# Reading a minibinder interface, one variant at a time

How can a small helical protein cover a surface that mixes oily side chains with charged ones? It has to shield the first kind from water while leaving the second with suitable partners. That is the problem posed by this site on a NusG-like N-terminal domain-containing protein from Verrucomicrobiales. Every structure and binding change described here comes from computation, and none is confirmed by experiment.

Target: MGRDSLDHPTLMKDKDTTPAWYVVHTRPKCEHIAAALMAGLENVEAWCPRIRFQRNTRRGKVWFVEALFPSYFFAKFAPAESLRAVKYSQSVIKVVDFGGNLTPVPDRAIEELKAEMNHIDICEVEVGVKVGDTVELTEGPMRGLKGIVNALLSGADRVRILLEFLGRENAVEVPMSKILTEHKPRAVMAAR

Starting binder, 63 residues: EEEKEDFEEEKEQFEQFLYHILEIIFKRIKDSDDEYSKYVYKFKIRIIERLFRIFKKFIKLPE

This is the structural model for those sequences.
């Protein structure tokens, strides 16, 4: 007996026969699989926007992928026809509602979100450093030396680092892929 | 006019979802000291702000 169940009768409305986009709540880290399985249902479209980003590690670049909105994805269906099938799909907790009303997503919002994702299911988010960060060089003849980021160059693909070598301050320019952040990794917002 | 009323209702409900997502993001920022994640969250916030711009053209939102 749930306190706020989507099975409550007041959720059905006349417009429930028209397909619309809705928000689906899933178990964590199941978003893209749940969307893929849901897309197999008759008269249901599903879309799970995802992002990926790289982190520099001592073993090289490592890719991470996650849903744009963790635990959520979007599905297009007519509630009168498909709500039950959607609700009982694998890994689905519920179709999101507020005050007993399902949360339709305006078509314009879906269109804008797809445009922001460059009409791709997985969008890359660039991660970078900022001036003043302490970094360690991970490759090259100065591997292991630490320095401070002095400038971001070439659209943040390269960085100028001030470091001490043989008692003197030196400026070196290196690709961002060849540094490791001392404190916390940082990301540069994707310019898409 | 009936289409405009349906759009306003859909807009309000979707805005509630977007605020819910923002709340989750800000909570995770508070719980995390990982600067790497900040850039990912900034990207998500920028997308949400653009979605809100669709609605701001029709309704003035508080700061």
């Amino acid at each position: 007996m749930g306190r706020d169940s989507l099975d409550h009768p007041t959720l059905m409305k006349d417009k429930d026969t028209t397909p619309a986009w809705y928000v689906v709540h899933t178990r964590p880290k199941c978003e893209h699989i749940a969307a893929a399985l849901m897309a197999g249902l008759e008269n249901v479209e599903a879309w799970c926007p995802r992002i990926r980003f790289q982190r520099n590690t001592r073993r090289g670049k490592v890719w991470f992928v996650e849903a744009l909105f963790p635990s959520y994805f979007f599905a297009k269906f007519a509630p009168a026809e498909s709500l039950r099938a959607v609700k009982y799909s694998q890994s689905v907790i519920k179709v999101v509602d507020f005050g007993g009303n399902l949360t339709p997503v305006p078509d314009r919002a879906i269109e804008e979100l797809k445009a922001e994702m460059n009409h791709i299911d997985i969008c890359e988010v660039e991660v970078g450093v900022k001036v003043g960060d302490t970094v360690e060089l991970t490759e090259g003849p100065m591997r292991g030396l630490k320095g401070i980021v002095n400038a971001l160059l070439s659209g943040a693909d390269r960085v100028r680092i001030l470091l001490e070598f043989l008692g003197r301050e030196n400026a070196v320019e290196v690709p961002m892929s060849k540094i490791l952040t001392e404190h916390k990794p940082r990301a540069v917002m994707a310019a898409r | 006019e009936e289409e405009k009323e349906d759009f306003e209702e859909e807009k309000e409900q979707f805005e509630q979802f977007l605020y819910h997502i923002l709340e989750i993001i800000f909570k995770r920022i508070k719980d995390s000291d990982d600067e790497y994640s900040k850039y990912v969250y900034k990207f998500k916030i920028r997308i949400i702000e653009r979605l809100f711009r669709i609605f701001k053209k029709f309704i003035k939102l508080p700061e």

The binder uses two helices. In the first, F14, F17 and I21 cover a patch that includes target V23, F69, Y72 and V105. The second runs past target R55, V125, L68 and E112. Each variant is compared with the template, meaning the best design so far, initially the starting binder.

## Variant 1

What happens with Q to V at position 13 and F to Y at position 26 in the first helix, plus F to H at position 43 in the second?

Result: The variant is a much poorer predicted binder. The pose shifts, and binder K44 loses its hydrogen bond to the backbone of target L68. Binder H43 still meets target V125, but its polar ring may suit that hydrocarbon less well. Position 26 has no steady contact either way.

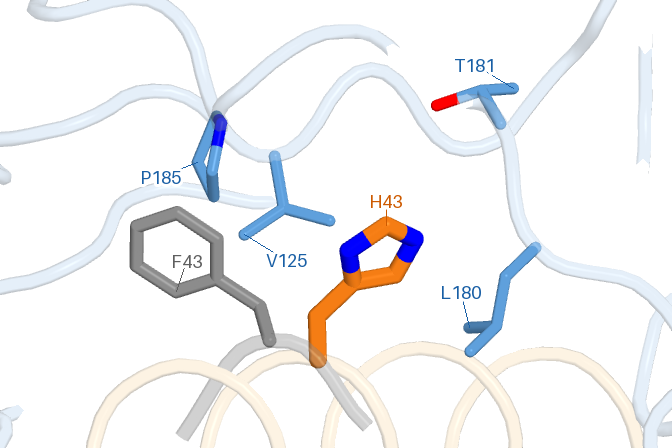
F to H at position 43 near target V125 and L180, with the old side chain gray, the new one orange and target residues blue. Throughout, dashed lines are the polar contacts of just the one model drawn; the text follows the consensus of the predictions, so the two can differ.

## Variant 2

How does the second helix respond to Y to K at position 39, L to K at position 51 and F to L at position 58?

Result: These replacements are predicted to impair binding severely. No reliable pose emerges, so the new contacts are unknown. Binder L51 lies against target A109 and E112 in the template, and burying a charge there could be costly. The template stands.

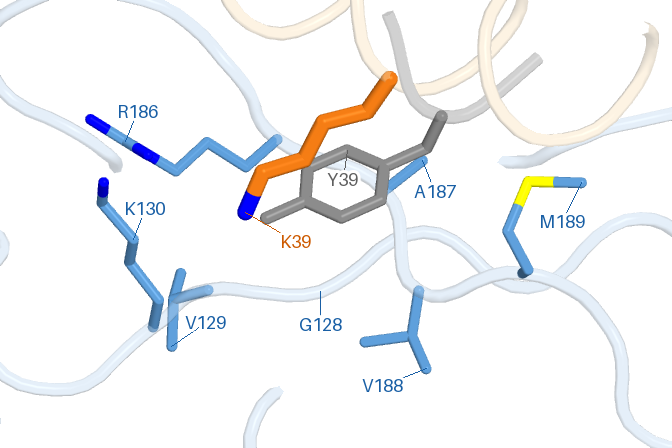
Y to K at position 39, overlaid on the template's pose near target G128 and V129.

## Variant 3

What about E to F at position 35 and Y to E at position 36, where the second helix begins?

Result: The pair is predicted to improve binding and becomes the template. Binder E35 has no steady partner, whereas F35 rests on target V127, M176 and S177. Binder E36 keeps the tyrosine's contacts with target R55 and V127 and adds hydrogen bonds to target N56. Either replacement may contribute. Nearby, binder Y39 now packs against target L180 and hydrogen-bonds to the target T181 backbone.

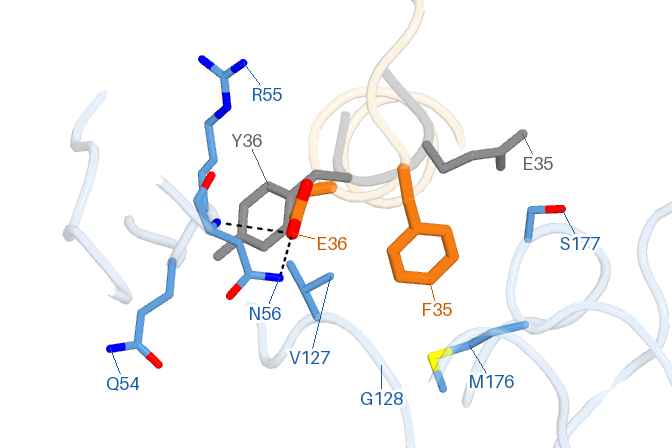
E to F at position 35 and Y to E at position 36, with target R55, N56, V127 and M176.

## Variant 4

What follows from F to S at position 14, R to A at position 28 and L to I at position 51?

Result: The combination is computed to be highly unfavorable, and its placement is uncertain. In the template, binder F14 covers target V105, P106 and A109, which a small polar serine probably cannot do. Binder R28 has no steady contact to lose, but branching at position 51 could also matter.

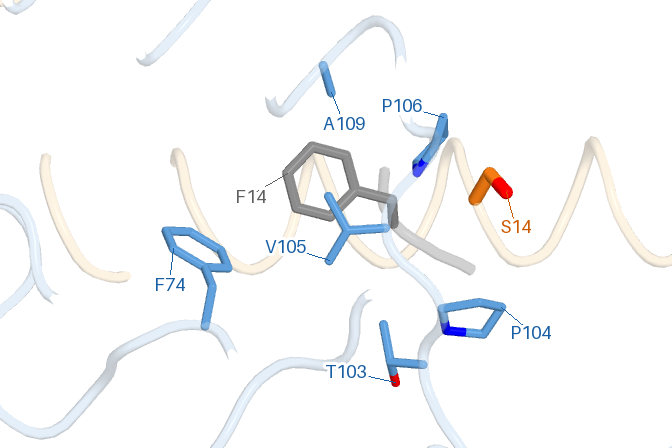
F to S at position 14, overlaid on the template's pose near target V105, P106 and A109.

## Variant 5

How do F to K at position 7, I to M at position 47 and E to R at position 63 fare?

Result: Predicted binding is far poorer. Binder K7 gives up the phenylalanine's contact with target P106, while M47 stays on target L68 and R63 finds no steady partner. Binder E36 and K44 also lose hydrogen bonds to the target backbone, so the cost may be spread out.

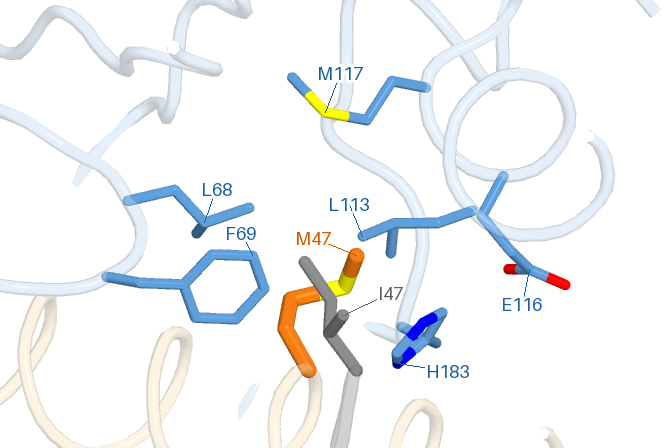
I to M at position 47, near target L68, F69 and L113.

## Variant 6

What is the effect of K to A at position 44 with E to A at position 63?

Result: It is predicted to be strongly deleterious. Binder K44 forms a salt bridge with target E66, hydrogen-bonds to the target L68 backbone and packs against that leucine. Alanine only grazes target I51 and L68. Because binder E63 hardly reaches the target, losing the lysine is the likelier cause.

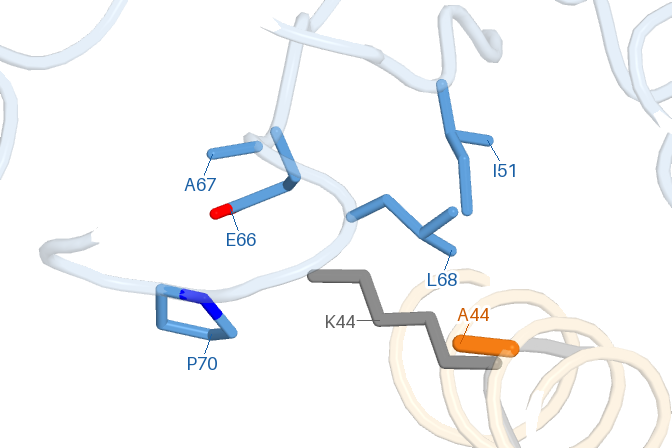
K to A at position 44, with target I51, E66 and L68.

## Variant 7

What comes of E to Y at position 10, F to Y at position 14 and R to D at position 46?

Result: This is a poorer predicted binder, and the pose moves. Binder Y10 hydrogen-bonds to target K15. Binder Y14 bonds to the target P104 backbone but leaves V105, P106 and A109, while D46 loses the arginine's contacts with target L180 and T181. The new hydrogen bonds apparently fail to repay the lost packing.

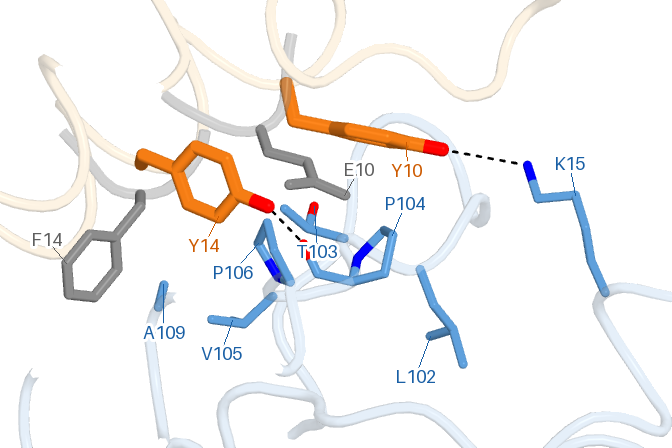
E to Y at position 10 and F to Y at position 14, with target K15, P104 and V105.

## Variant 8

Where do R to I at position 28, D to E at position 34 and Y to G at position 39 lead?

Result: They are predicted to impair binding greatly, leaving no dependable pose. In the template, binder Y39 spans target V125, V127 and L180 and hydrogen-bonds to T181. Glycine has no side chain for this work and tends to destabilize helices. Lengthening binder D34 might also disturb its salt bridge with target R55.

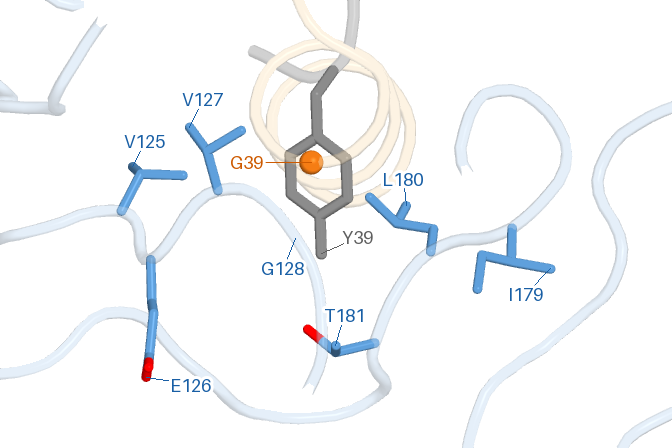
Y to G at position 39, overlaid on the template's pose near target V125, V127 and T181.

## Variant 9

What if Q to V at position 13 and Q to E at position 16 accompany F to I at position 35?

Result: The set is computed to be very unfavorable. Binder I35 retains target M176 but loses V127 and S177, suggesting that a flat ring covers this patch better. Binder V13 trades target P104 for F98, and E16 stays on that same phenylalanine. These modest changes do not clearly explain so large a drop.

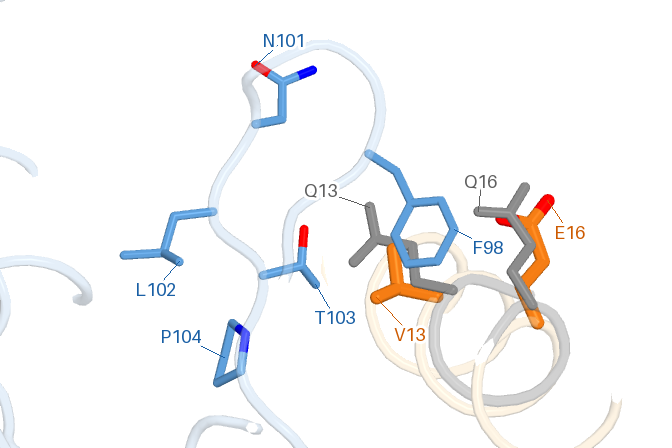
Q to V at position 13 and Q to E at position 16, near target F98 and T103.

## Variant 10

How does Y to D at position 39 combine with K to V at position 44?

Result: Together they give a much poorer predicted binder. In a shifted pose, binder D39 touches target V127 and bonds to the G128 backbone, but loses V125, L180 and T181. Binder V44 packs on target L68 and F69, yet cannot form the lysine's salt bridge or hydrogen bond.

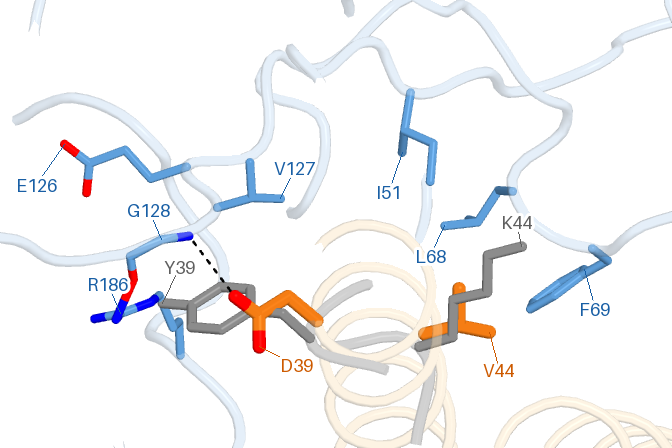
Y to D at position 39 and K to V at position 44, with target L68, F69, V127 and G128.

## Variant 11

What about the chemically similar replacements E to D at position 10, Y to H at position 39 and K to R at position 44?

Result: They are predicted to be highly deleterious. Binder R44 preserves the lysine's interactions, and D10 adds a salt bridge with target K15. Binder H39 contacts target V127, T181 and P185 but lacks the tyrosine's hydrogen bonds, and binder R46 also loses its bond to T181. That region seems the likelier source of the loss.

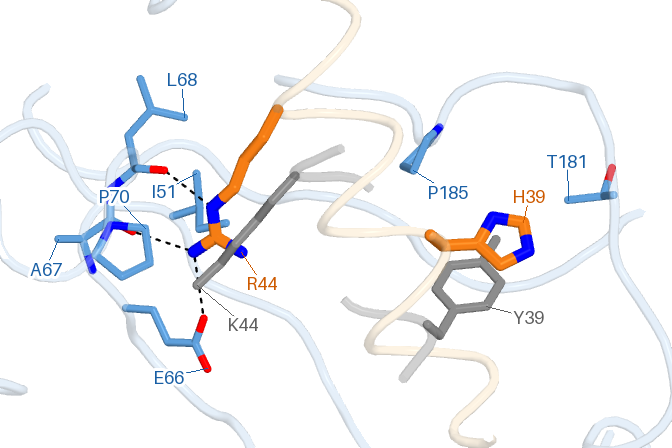
Y to H at position 39 and K to R at position 44, with target E66, L68, T181 and P185.

## Variant 12

What happens with F to I at position 35 and Y to I at position 39?

Result: Exchanging both rings is predicted to impair binding sharply. Binder I35 loses target V127, while I39 keeps only that residue and makes no hydrogen bond. Isoleucine is hydrophobic, but it probably lacks the reach and shape needed here.

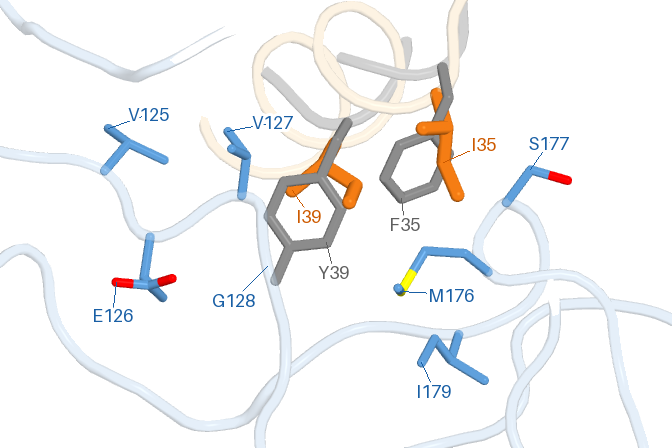
F to I at position 35 and Y to I at position 39, with target V127, M176 and S177.

## Variant 13

How do K to L at position 11, S to M at position 37 and I to V at position 59 compare with the template?

Result: The variant is a better predicted binder and takes over as template. Binder L11 settles onto target P106, which lysine only brushes. Binder M37 reaches target F53 and R55, where serine hardly makes contact, and V59 has no steady partner. Added nonpolar packing at the edges plausibly helps, though no replacement is tested alone.

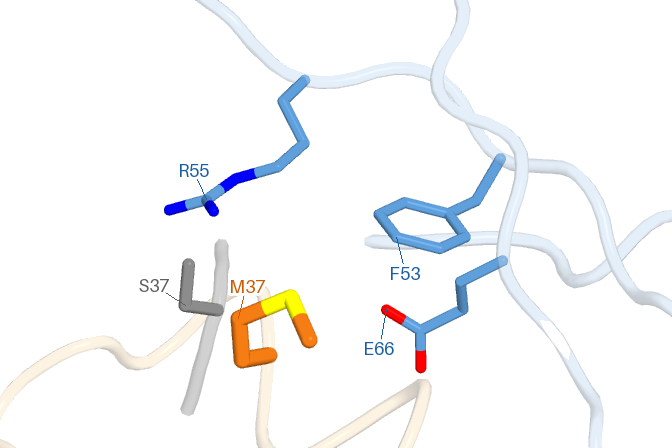
S to M at position 37, with target F53, R55 and E66.

## Variant 14

What do K to R at position 38 and Y to T at position 39 bring?

Result: The pair is computed to be strongly unfavorable. Binder R38, like the lysine, only skims target S177. In this template, binder Y39 lies on target V127, G128 and T181, whereas T39 reaches just V127. A hydroxyl on a short side chain seems a poor substitute for tyrosine.

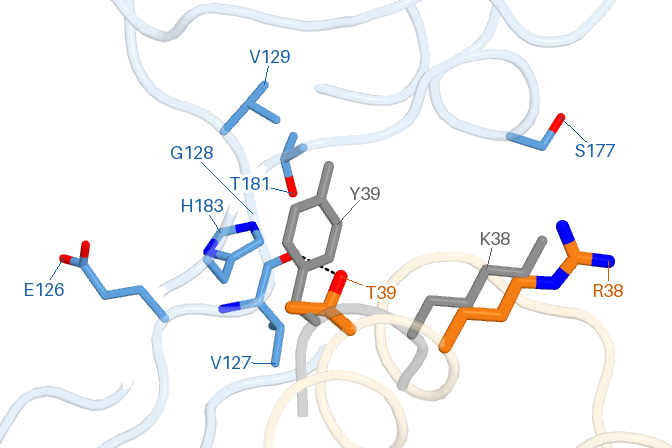
K to R at position 38 and Y to T at position 39, near target V127, G128 and T181.

## Variant 15

What follows from Q to V at position 13, F to H at position 43 and F to I at position 58?

Result: The variant is a far poorer predicted binder. Binder V13 cannot make the hydrogen bond that Q13 now forms with target T103. Binder H43 keeps target V125 but swaps I51 for L180, while I58 stays on target R108 and E112. The first two replacements also appear in variant 1, which casts suspicion on them without separating their effects.

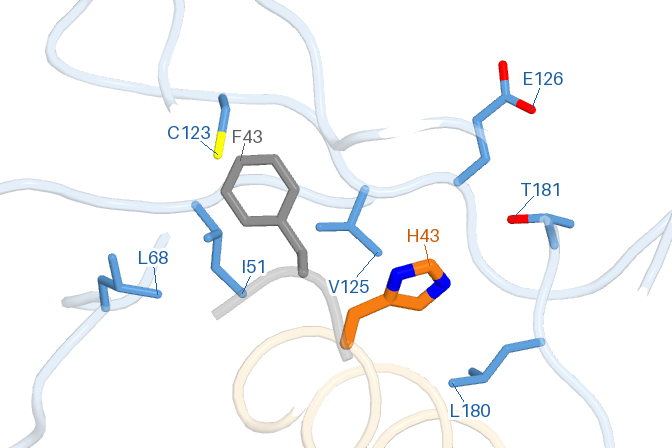
F to H at position 43, with target I51, V125 and L180.

## Variant 16

What if H to F at position 20 joins K to R at position 38 and Y to T at position 39?

Result: This is predicted to be severely deleterious. Binder F20 packs on target Y72 without the histidine's hydrogen bond, and R38 has no steady contact. Binder T39 bonds to the target V127 backbone but again misses G128 and T181. The other two replacements fare badly without F20 in variant 14, so its own effect is unclear.

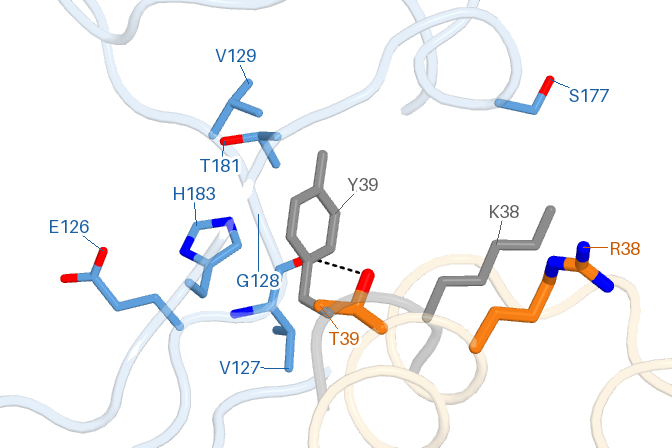
K to R at position 38 and Y to T at position 39, near target V127, S177 and T181.

## What the target asks of a binder

The best design is variant 13, which carries L11, M37 and V59 along with F35 and E36 from variant 3. It is a far better predicted binder than the starting design, and its interface is modelled with confidence.

Final binder: EEEKEDFEEELEQFEQFLYHILEIIFKRIKDSDDFEMKYVYKFKIRIIERLFRIFKKFVKLPE

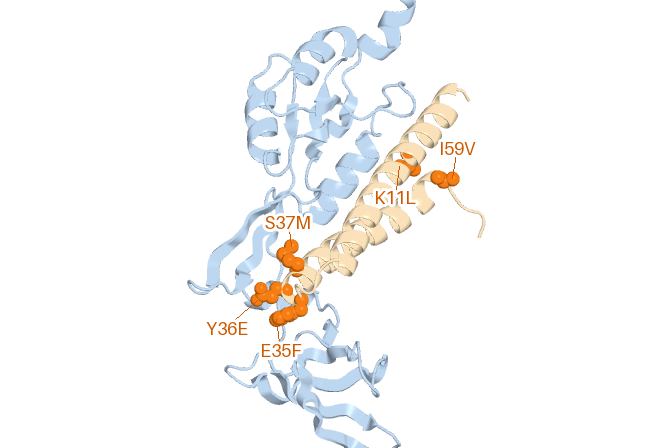
The final complex, with the target pale blue, the binder pale orange and side chains that differ from the start as orange spheres.

Along the first helix, the predictions favor nonpolar side chains: F7 and L11 on target P106, and F14 against target V23, F74, V105 and A109. Binder F17 and I21 extend this face but are never varied. Binder Q13 and H20 supply hydrogen bonds to target T103 and Y72.

Along the second helix, they favor rings at binder positions 35, 39 and 43, facing target M176, V127 and V125 respectively, with M37 on target F53 and L51 on target L113. Charges fit where they have partners, as with binder E36 beside target R55 and N56, and binder K44 beside target E66.

The predictions argue against replacing binder Y39, shrinking F35, removing the charge at position 44, or putting polar groups at positions 14, 43 and 51. Since every variant combines replacements, these preferences remain inferences, best supported where the same pattern recurs.